The target was a bacterial holo-[acyl-carrier-protein] synthase, the enzyme that attaches a phosphopantetheine arm to acyl carrier protein. Its site comprised helical surfaces, a short strand and a loop, mixing hydrophobic and charged side chains. The binder was a nanobody, numbered here sequentially along its chain. All structures and outcomes were computational predictions, untested by experiment.

Target sequence: MIIAIGIDLIEISRIEEVFSRQGERFARRVFTDAEVEYCEARASRFASYAARFAAKEAAMKALGTGWADGIAWRDIEVVRDERGTPSLELRGRALARLAEVGASKAHLSLTHSNDLAMAQVILEA

Starting nanobody: QVQLQESGGGLVQAGGSLRLSCAVSGIILIIDFTYWYRQAPGKQRELVAIINIIGRTIYADSAKGRFTISRDNTKNTVYLQMDNLKPEDTAVYYCNALLGRRRYWGQGTQVTVSS

In silico complex, binder last:
């Protein structure tokens, strides 16, 4: 059963601009060490960062609290399975909120093209 | 030690405007979210507006179209521009910042809107 859906779209150049102004401080606040390691290894690193930021925003929307519940950015992690497919791992308040809305799984799809990155999150019971 | 200081409150006639400021001091850190809340006498504290780490904003229904949250990163200050004020906007306004998992509150600033 689908419980909720969240989607987010963001300009890659907007993420790049934030990195140019705030550098490592922004990265360390928003992304896990594993996410940073993965993104820094990509030729299109800012596209990878933007997609992951969009994934976190989409997850917060799907969880129904948006930004109000104090969910930390790093509690929503984009990971990869053994096949290399992106997926979400939720921790802390994000994981607790998943259970509160009656969901047991969060599904993720990412894409980027030109200056846009997009993520969609579906919560399933 | 992070501290938040609100300012800009006061007495204003209905239909008037105020700009509240929330200055963040201490060790300078990137702020995940900054919130404005308000609390009228005898009522629960309610959310007014939020600005996130990249400057995206959301508003409570009571604030939409009249209030604008913004940020000046060079001054580490978040603003709440309040236009077309009504007597029901009378409250103590608090700023709140989320840094990682830690939440910090200011002491509040009184806004009083006379009819």
């Amino acid at each position: 059963m689908i419980i909720a859906i969240g989607i987010d779209l963001i300009e890659i150049s907007r993420i790049e601009e934030v990195f140019s102004r705030q550098g490592e401080r922004f990265a360390r606040r928003v992304f896990t060490d594993a996410e940073v390691e993965y993104c820094e290894a990509r030729a299109s690193r800012f596209a990878s960062y933007a997609a992951r930021f969009a994934a976190k925003e989409a997850a917060m929307k799907a969880l129904g609290t948006g930004w109000a519940d104090g969910i930390a950015w790093r509690d929503i992690e984009v990971v990869r399975d053994e096949r290399g497919t992106p997926s979400l791992e939720l921790r802390g308040r994000a994981l607790a909120r998943l259970a509160e809305v009656g969901a047991s799984k969060a599904h993720l799809s990412l894409t980027h093209s030109n200056d846009l990155a997009m993520a969609q999150v579906i919560l399933e019971a | 030690q992070v501290q938040l200081q609100e300012s800009g409150g006061g007495l204003v006639q209905a239909g008037g405007s105020l700009r509240l400021s929330c200055a963040v001091s201490g060790i300078i850190l990137i702020i995940d979210f900054t919130y404005w809340y308000r609390q009228a006498p005898g009522k629960q504290r309610e959310l007014v507006a939020i600005i996130n780490i990249i400057g995206r904003t959301i508003y409570a229904d009571s604030a939409k179209g009249r209030f604008t949250i913004s940020r000046d990163n060079t001054k580490n200050t978040v603003y709440l521009q309040m236009d077309n004020l009504k007597p029901e906007d009378t409250a103590v306004y608090y700023c709140n910042a989320l840094l990682g998992r830690r939440r910090y509150w200011g002491q509040g600033t009184q806004v009083t809107v006379s009819s």

## Step 1: Positions 28, 35, 50 and 55

With isoleucine 28 to phenylalanine, tyrosine 35 to arginine, isoleucine 50 to valine and glycine 55 to arginine, predicted binding was greatly diminished. Binder Tyr35 had hydrogen-bonded to the backbone of target Trp67, and binder Ile50 had rested against that tryptophan. The variant could not be placed reliably, leaving the cause unresolved.

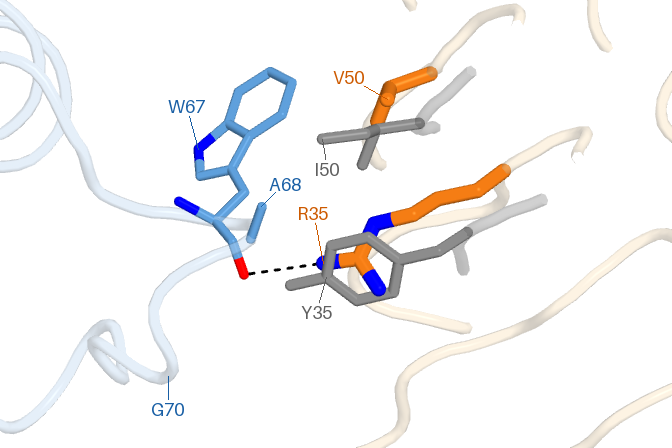
Tyrosine 35 to arginine and isoleucine 50 to valine near target Trp67, with old side chains gray, new ones orange and target residues blue. These views use one predicted model apiece and draw its polar contacts as dashes; the text follows the consensus of the predictions, so the two can differ.

## Step 2: Positions 32 and 99

Aspartate 32 to methionine with leucine 99 to tyrosine appeared to impair modelled binding severely. No dependable complex emerged. Binder Asp32 had formed a salt bridge with target Arg29, which neutral methionine could not reproduce, although neither edit was tested alone.

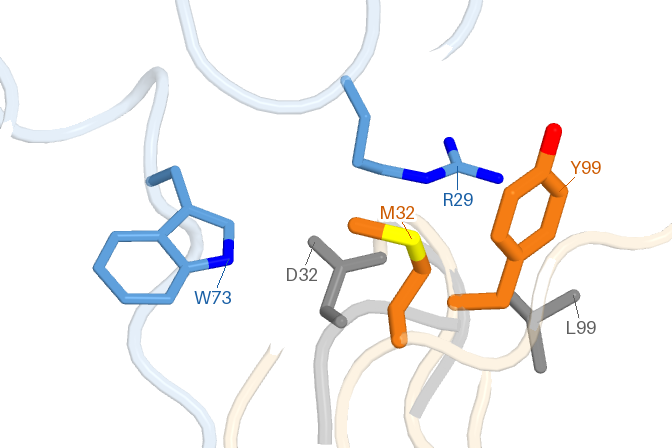
Aspartate 32 to methionine and leucine 99 to tyrosine, overlaid on the earlier pose, near target Arg29 and Trp73.

## Step 3: Position 98

The predicted outcome of leucine 98 to tyrosine was essentially no change. The leucine had lain against target Gly70, whereas tyrosine only grazed Gly70 and Ile71. The larger ring evidently added little, and the starting design remained the current lead.

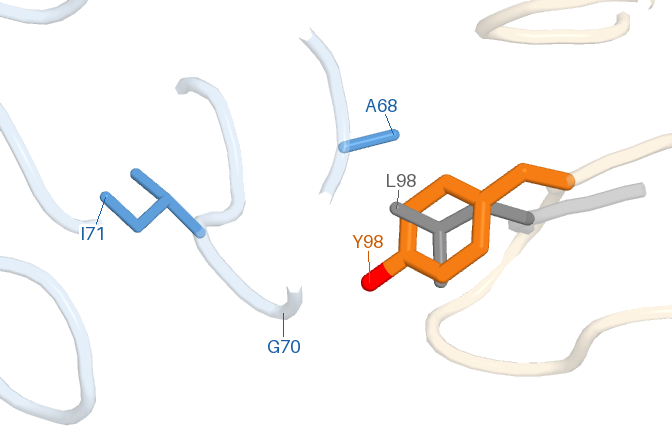
Leucine 98 to tyrosine beside target Gly70 and Ile71.

## Step 4: Positions 30, 32, 35 and 101

After isoleucine 30 to tyrosine, aspartate 32 to phenylalanine, tyrosine 35 to valine and arginine 101 to histidine, predicted binding was much weaker. Its geometry was uncertain. The edits removed side chains that had formed salt bridges to target Arg29 and Asp75 and a hydrogen bond to Trp67, plausibly too much to lose together.

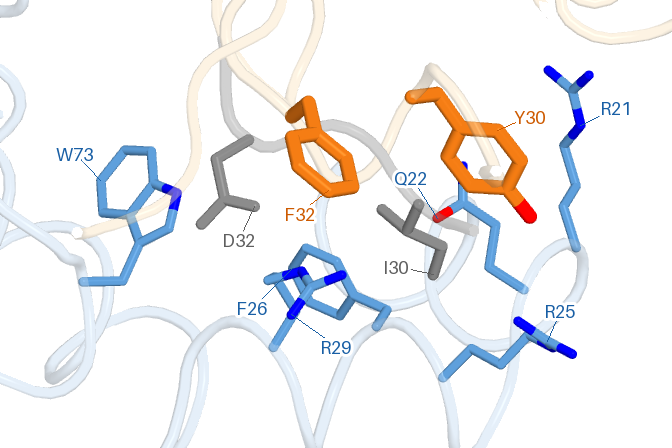
Isoleucine 30 to tyrosine and aspartate 32 to phenylalanine, overlaid on the earlier pose, near target Phe26, Arg29 and Trp73.

## Step 5: Positions 35, 52, 53 and 101

With tyrosine 35 to glutamate, asparagine 52 to serine, isoleucine 53 to valine and arginine 101 to lysine, computed binding fell sharply. No credible arrangement was found. Binder Asn52 had hydrogen-bonded to target Glu57, and binder Ile53 had nestled among target Phe26, Val30, Phe53 and Trp73. Shorter side chains may have fallen short of these partners.

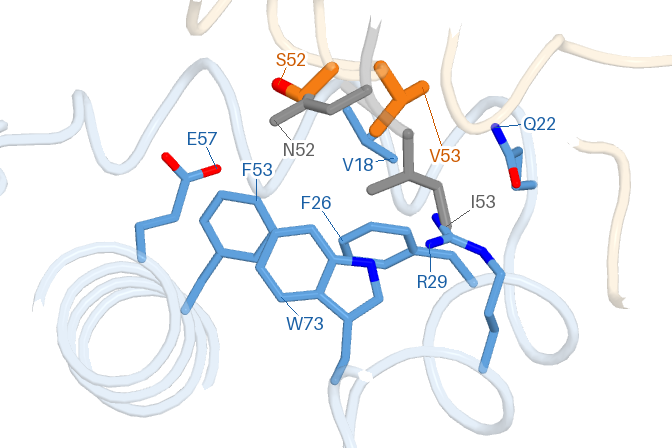
Isoleucine 53 to valine and asparagine 52 to serine near target Phe26, Phe53 and Glu57.

## Step 6: Position 58

Isoleucine 58 to glutamate appeared to improve predicted binding, and the variant became the current lead. Both side chains lay against target Trp67 and no new salt bridge formed, so the contacts did not explain the gain.

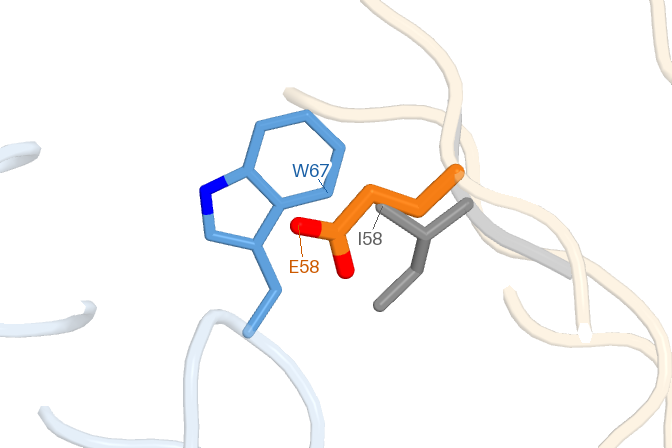
Isoleucine 58 to glutamate beside target Trp67.

## Step 7: Positions 55 and 98

The predicted outcome of glycine 55 to isoleucine with leucine 98 to alanine was a loss. The backbone hydrogen bond from binder Gly55 to target Arg14 disappeared, and the small Ala98 no longer reached target Gly70. Either change could have been responsible.

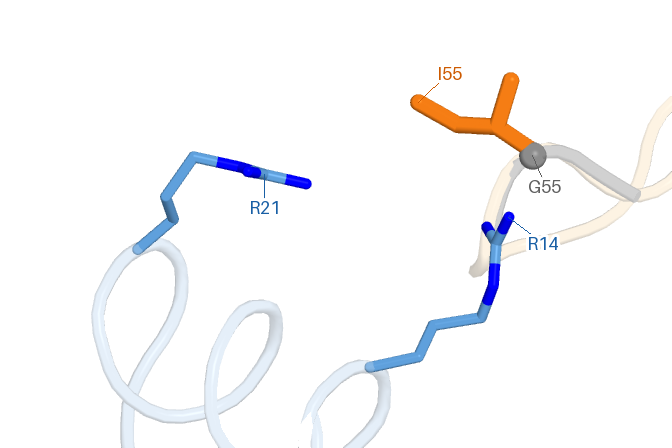
Glycine 55 to isoleucine near target Arg14 and Arg21.

## Step 8: Position 33

Modelled binding after phenylalanine 33 to histidine was weaker. The phenylalanine had contacted target Met60, Trp67 and Trp73, while histidine kept only Trp73. A smaller, more polar ring apparently suited this hydrophobic patch less well.

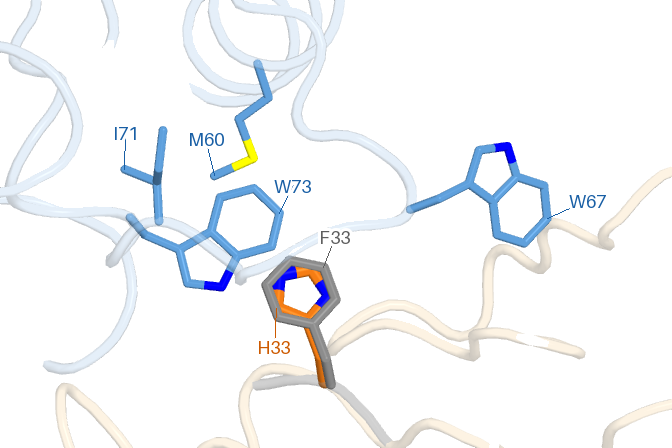
Phenylalanine 33 to histidine among target Met60, Trp67 and Trp73.

## Step 9: Positions 33, 52, 54 and 57

With phenylalanine 33 to methionine, asparagine 52 to arginine, isoleucine 54 to tryptophan and threonine 57 to valine, predicted binding was greatly diminished. The binder's placement became unreliable. Its Ile54 had fitted against target Val18, Phe26 and Phe53, so bulky residues at 54 and nearby 52 may have caused crowding.

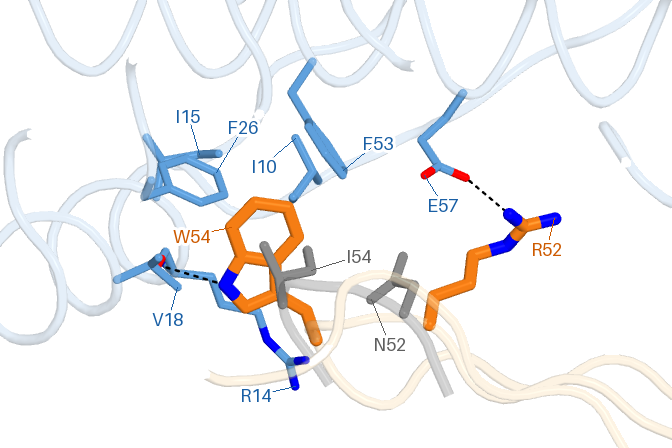
Isoleucine 54 to tryptophan and asparagine 52 to arginine near target Val18, Phe26, Phe53 and Glu57.

## Step 10: Positions 35 and 54

Tyrosine 35 to leucine with isoleucine 54 to phenylalanine appeared to impair computed binding severely. Again no trustworthy complex resulted. Leucine lacked the hydroxyl suited to bonding with the backbone of target Trp67, and an aromatic ring at binder position 54 may again have been too large.

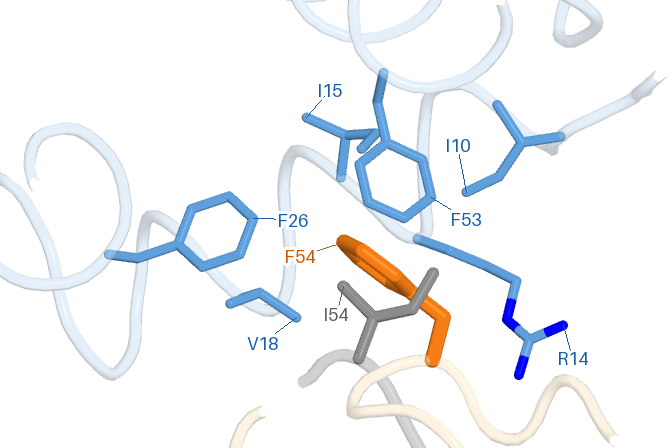
Isoleucine 54 to phenylalanine near target Val18, Phe26 and Phe53.

## Step 11: Positions 29 and 100

The predicted outcome of leucine 29 to serine with glycine 100 to aspartate was an improvement, and both edits entered the current lead. Binder Leu29 had made no lasting contact, whereas serine hydrogen-bonded to target Arg29. Binder Asp100, like the glycine, only skirted that arginine, though its negative charge may have helped.

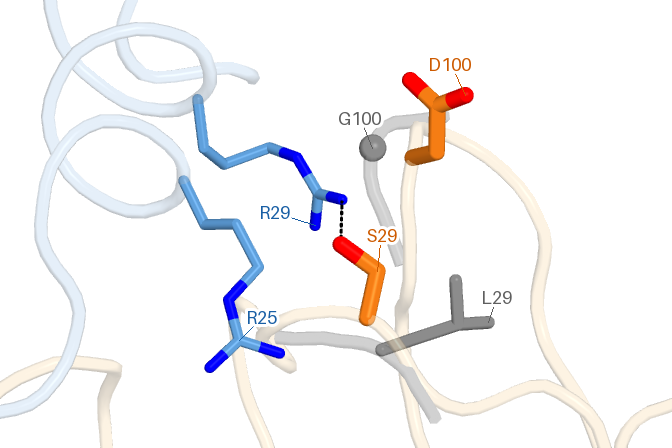
Leucine 29 to serine and glycine 100 to aspartate near target Arg25 and Arg29.

## Step 12: Positions 30 and 103

Predicted binding after isoleucine 30 to leucine and arginine 103 to histidine was weaker. Binder Leu30 kept most of isoleucine's contacts but no longer leaned on target Arg29, and His103 lost arginine's hydrogen bond to the backbone of target Ala68. A new salt bridge from binder Asp100 to target Arg29 apparently did not compensate.

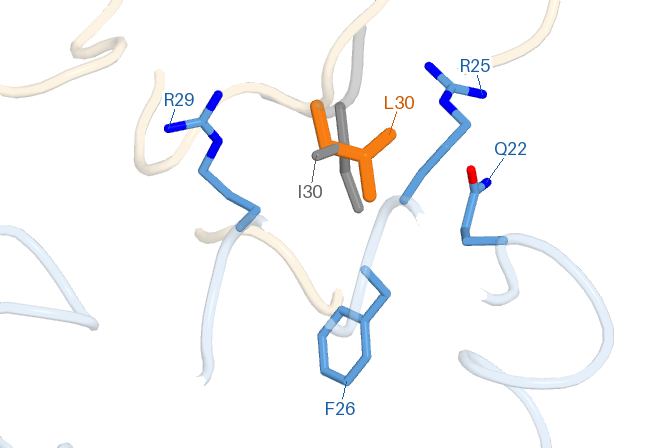
Isoleucine 30 to leucine beside target Gln22, Arg25, Phe26 and Arg29.

## Step 13: Positions 31, 33, 50 and 58

With isoleucine 31 to aspartate, phenylalanine 33 to tryptophan, isoleucine 50 to phenylalanine and glutamate 58 to leucine, modelled binding dropped steeply. The complex was poorly defined. Binder positions 33, 50 and 58 had all adjoined target Trp67, and the larger rings may have overfilled the space around it.

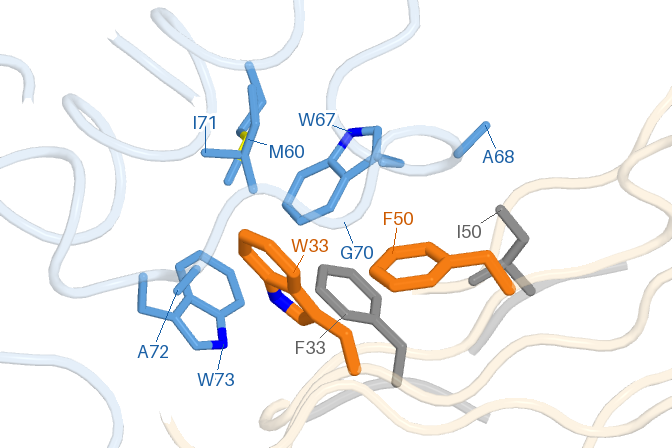
Phenylalanine 33 to tryptophan and isoleucine 50 to phenylalanine around target Met60, Trp67 and Trp73.

## Step 14: Positions 99 and 103

Leucine 99 to tryptophan with arginine 103 to lysine appeared to impair predicted binding. Tryptophan met target Arg29 more fully than leucine had, but binder Ile30 lost its hold on that arginine, suggesting competition for it. Lysine also failed to keep the hydrogen bond to target Ala68.

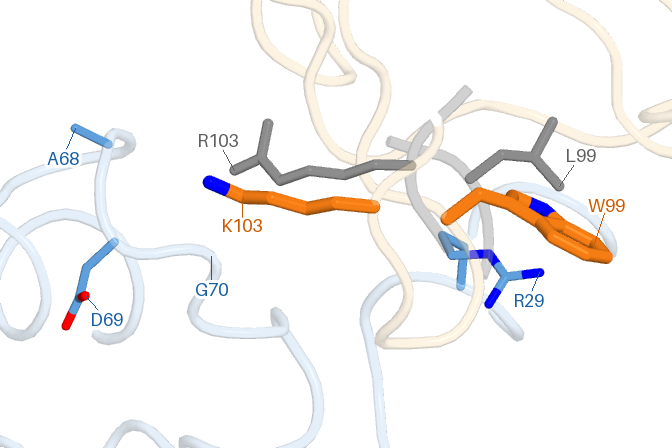
Arginine 103 to lysine and leucine 99 to tryptophan near target Arg29 and Ala68.

## Step 15: Positions 99 and 101

The predicted outcome of leucine 99 to phenylalanine with arginine 101 to leucine was a large loss. Uncharged Leu101 forfeited the salt bridge to target Asp75. Binder Phe99 settled against target Arg29, while binder Ser29 and Ile30 lost their hydrogen bonds to it, again suggesting that a ring here displaced useful partners.

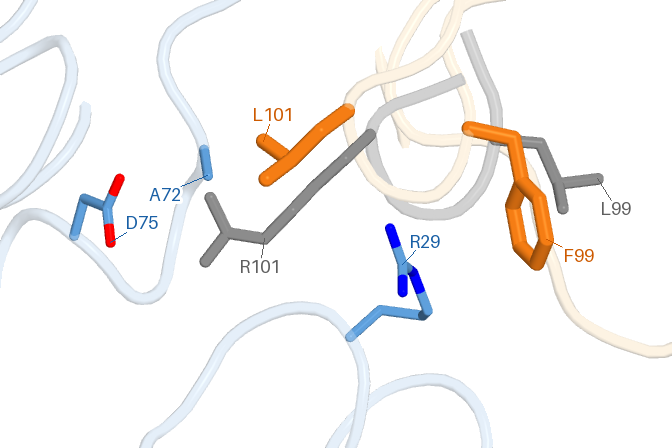
Arginine 101 to leucine and leucine 99 to phenylalanine near target Arg29 and Asp75.

## Step 16: Positions 29, 30, 34 and 58

After serine 29 to leucine, isoleucine 30 to leucine, threonine 34 to serine and glutamate 58 to lysine, computed binding was much weaker. Binder Leu29 replaced the hydrogen bond to target Arg29 with nonpolar contact, and position 34 stayed clear of the target. Binder Lys58 still met target Trp67 but reversed the charge of a previously helpful edit, which may have contributed.

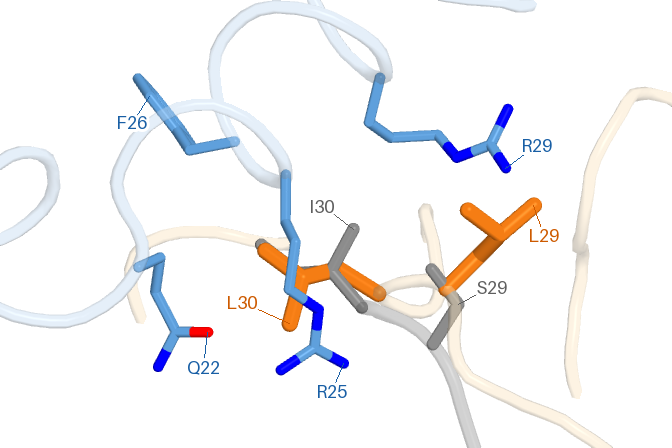
Isoleucine 30 to leucine and serine 29 to leucine near target Arg25, Phe26 and Arg29.

## Step 17: Position 56

With arginine 56 to valine, predicted binding was greatly diminished. The arginine had formed salt bridges with target Asp8 and Glu57 and a hydrogen bond to the backbone of Leu9. Short, neutral valine merely rested against target Arg14 and Trp67. This single edit strongly suggested that the acidic patch needed a long, positive side chain.

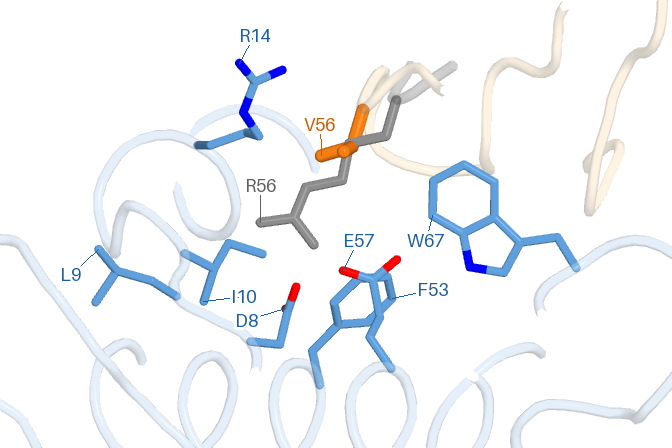
Arginine 56 to valine near target Asp8, Leu9 and Glu57.

## Step 18: Positions 29, 30, 98 and 103

Serine 29 to tyrosine, isoleucine 30 to leucine, leucine 98 to phenylalanine and arginine 103 to histidine together appeared to improve predicted binding, and all entered the current lead. Binder Tyr29 traded serine's hydrogen bond for broad contact with target Glu24, Arg25, Arg28 and Arg29. Binder Leu30 gained a backbone hydrogen bond with target Arg25, and Phe98 extended from target Gly70 across Ile71 and Ala72, although His103 lost the bond to Ala68. Since the edits at 30 and 103 had fared worse in step 12, the new rings probably supplied the benefit, individually or jointly.

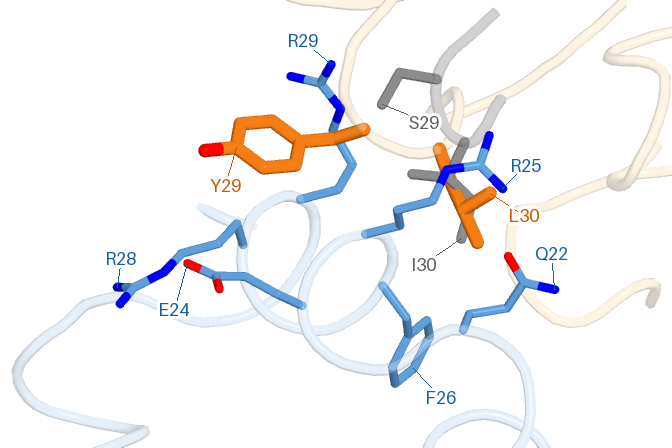
Isoleucine 30 to leucine and serine 29 to tyrosine along target Glu24, Arg25, Arg28 and Arg29.

## Step 19: Position 29

The predicted outcome of tyrosine 29 to tryptophan was a loss. Of tyrosine's partners, tryptophan retained only target Arg25, and neighbouring binder Leu30 lost target Gln22, Phe26 and its backbone bond with Arg25. The bulkier ring seemed to shift this stretch of the binder's loop.

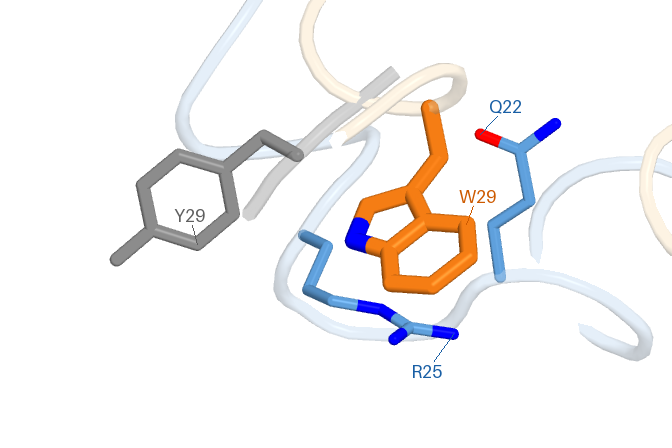
Tyrosine 29 to tryptophan near target Gln22 and Arg25, with the old binder overlaid on the new pose.

## The resulting design

The best design came from step 18 and was predicted to bind far better than the start, with a confidently modelled interface. It carried Tyr29, Leu30, Glu58, Phe98, Asp100 and His103.

Final nanobody: QVQLQESGGGLVQAGGSLRLSCAVSGIIYLIDFTYWYRQAPGKQRELVAIINIIGRTEYADSAKGRFTISRDNTKNTVYLQMDNLKPEDTAVYYCNAFLDRRHYWGQGTQVTVSS

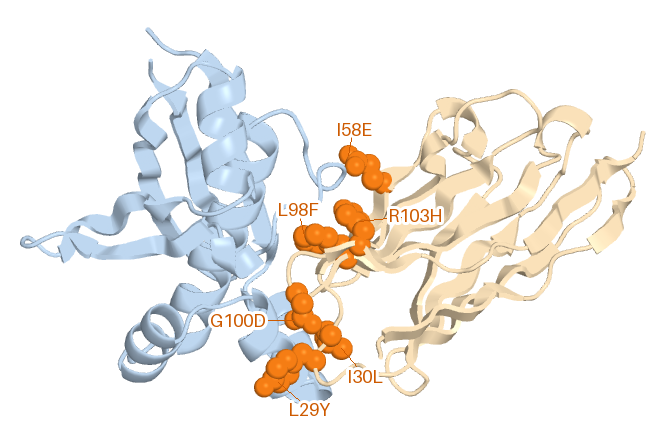
The final complex, with the target pale blue, the binder pale orange and side chains differing from the start as orange spheres.

The predictions favoured hydrophobic contact bordered by complementary charges. Single edits supported, on the binder, Arg56 for target Asp8 and Glu57, Phe33 for the Met60, Trp67 and Trp73 patch, tyrosine over tryptophan at 29, and glutamate over isoleucine at 58.

Less direct evidence favoured aliphatic binder residues at 30, 53 and 54 around target Phe26, with Ile50 beside Trp67 and Phe98 along Gly70 to Ala72. Binder Tyr35 and Asn52 supplied hydrogen bonds, Asp32 and Asp100 paired with target Arg29, and Arg101 paired with Asp75.

Above all, the predictions argued against removing the binder's charge at 56 or putting a small polar ring at 33. More tentatively, as these edits came in combination, they disfavoured neutralising 32 or 101, replacing Tyr35, and placing aromatic rings at 54 or 99.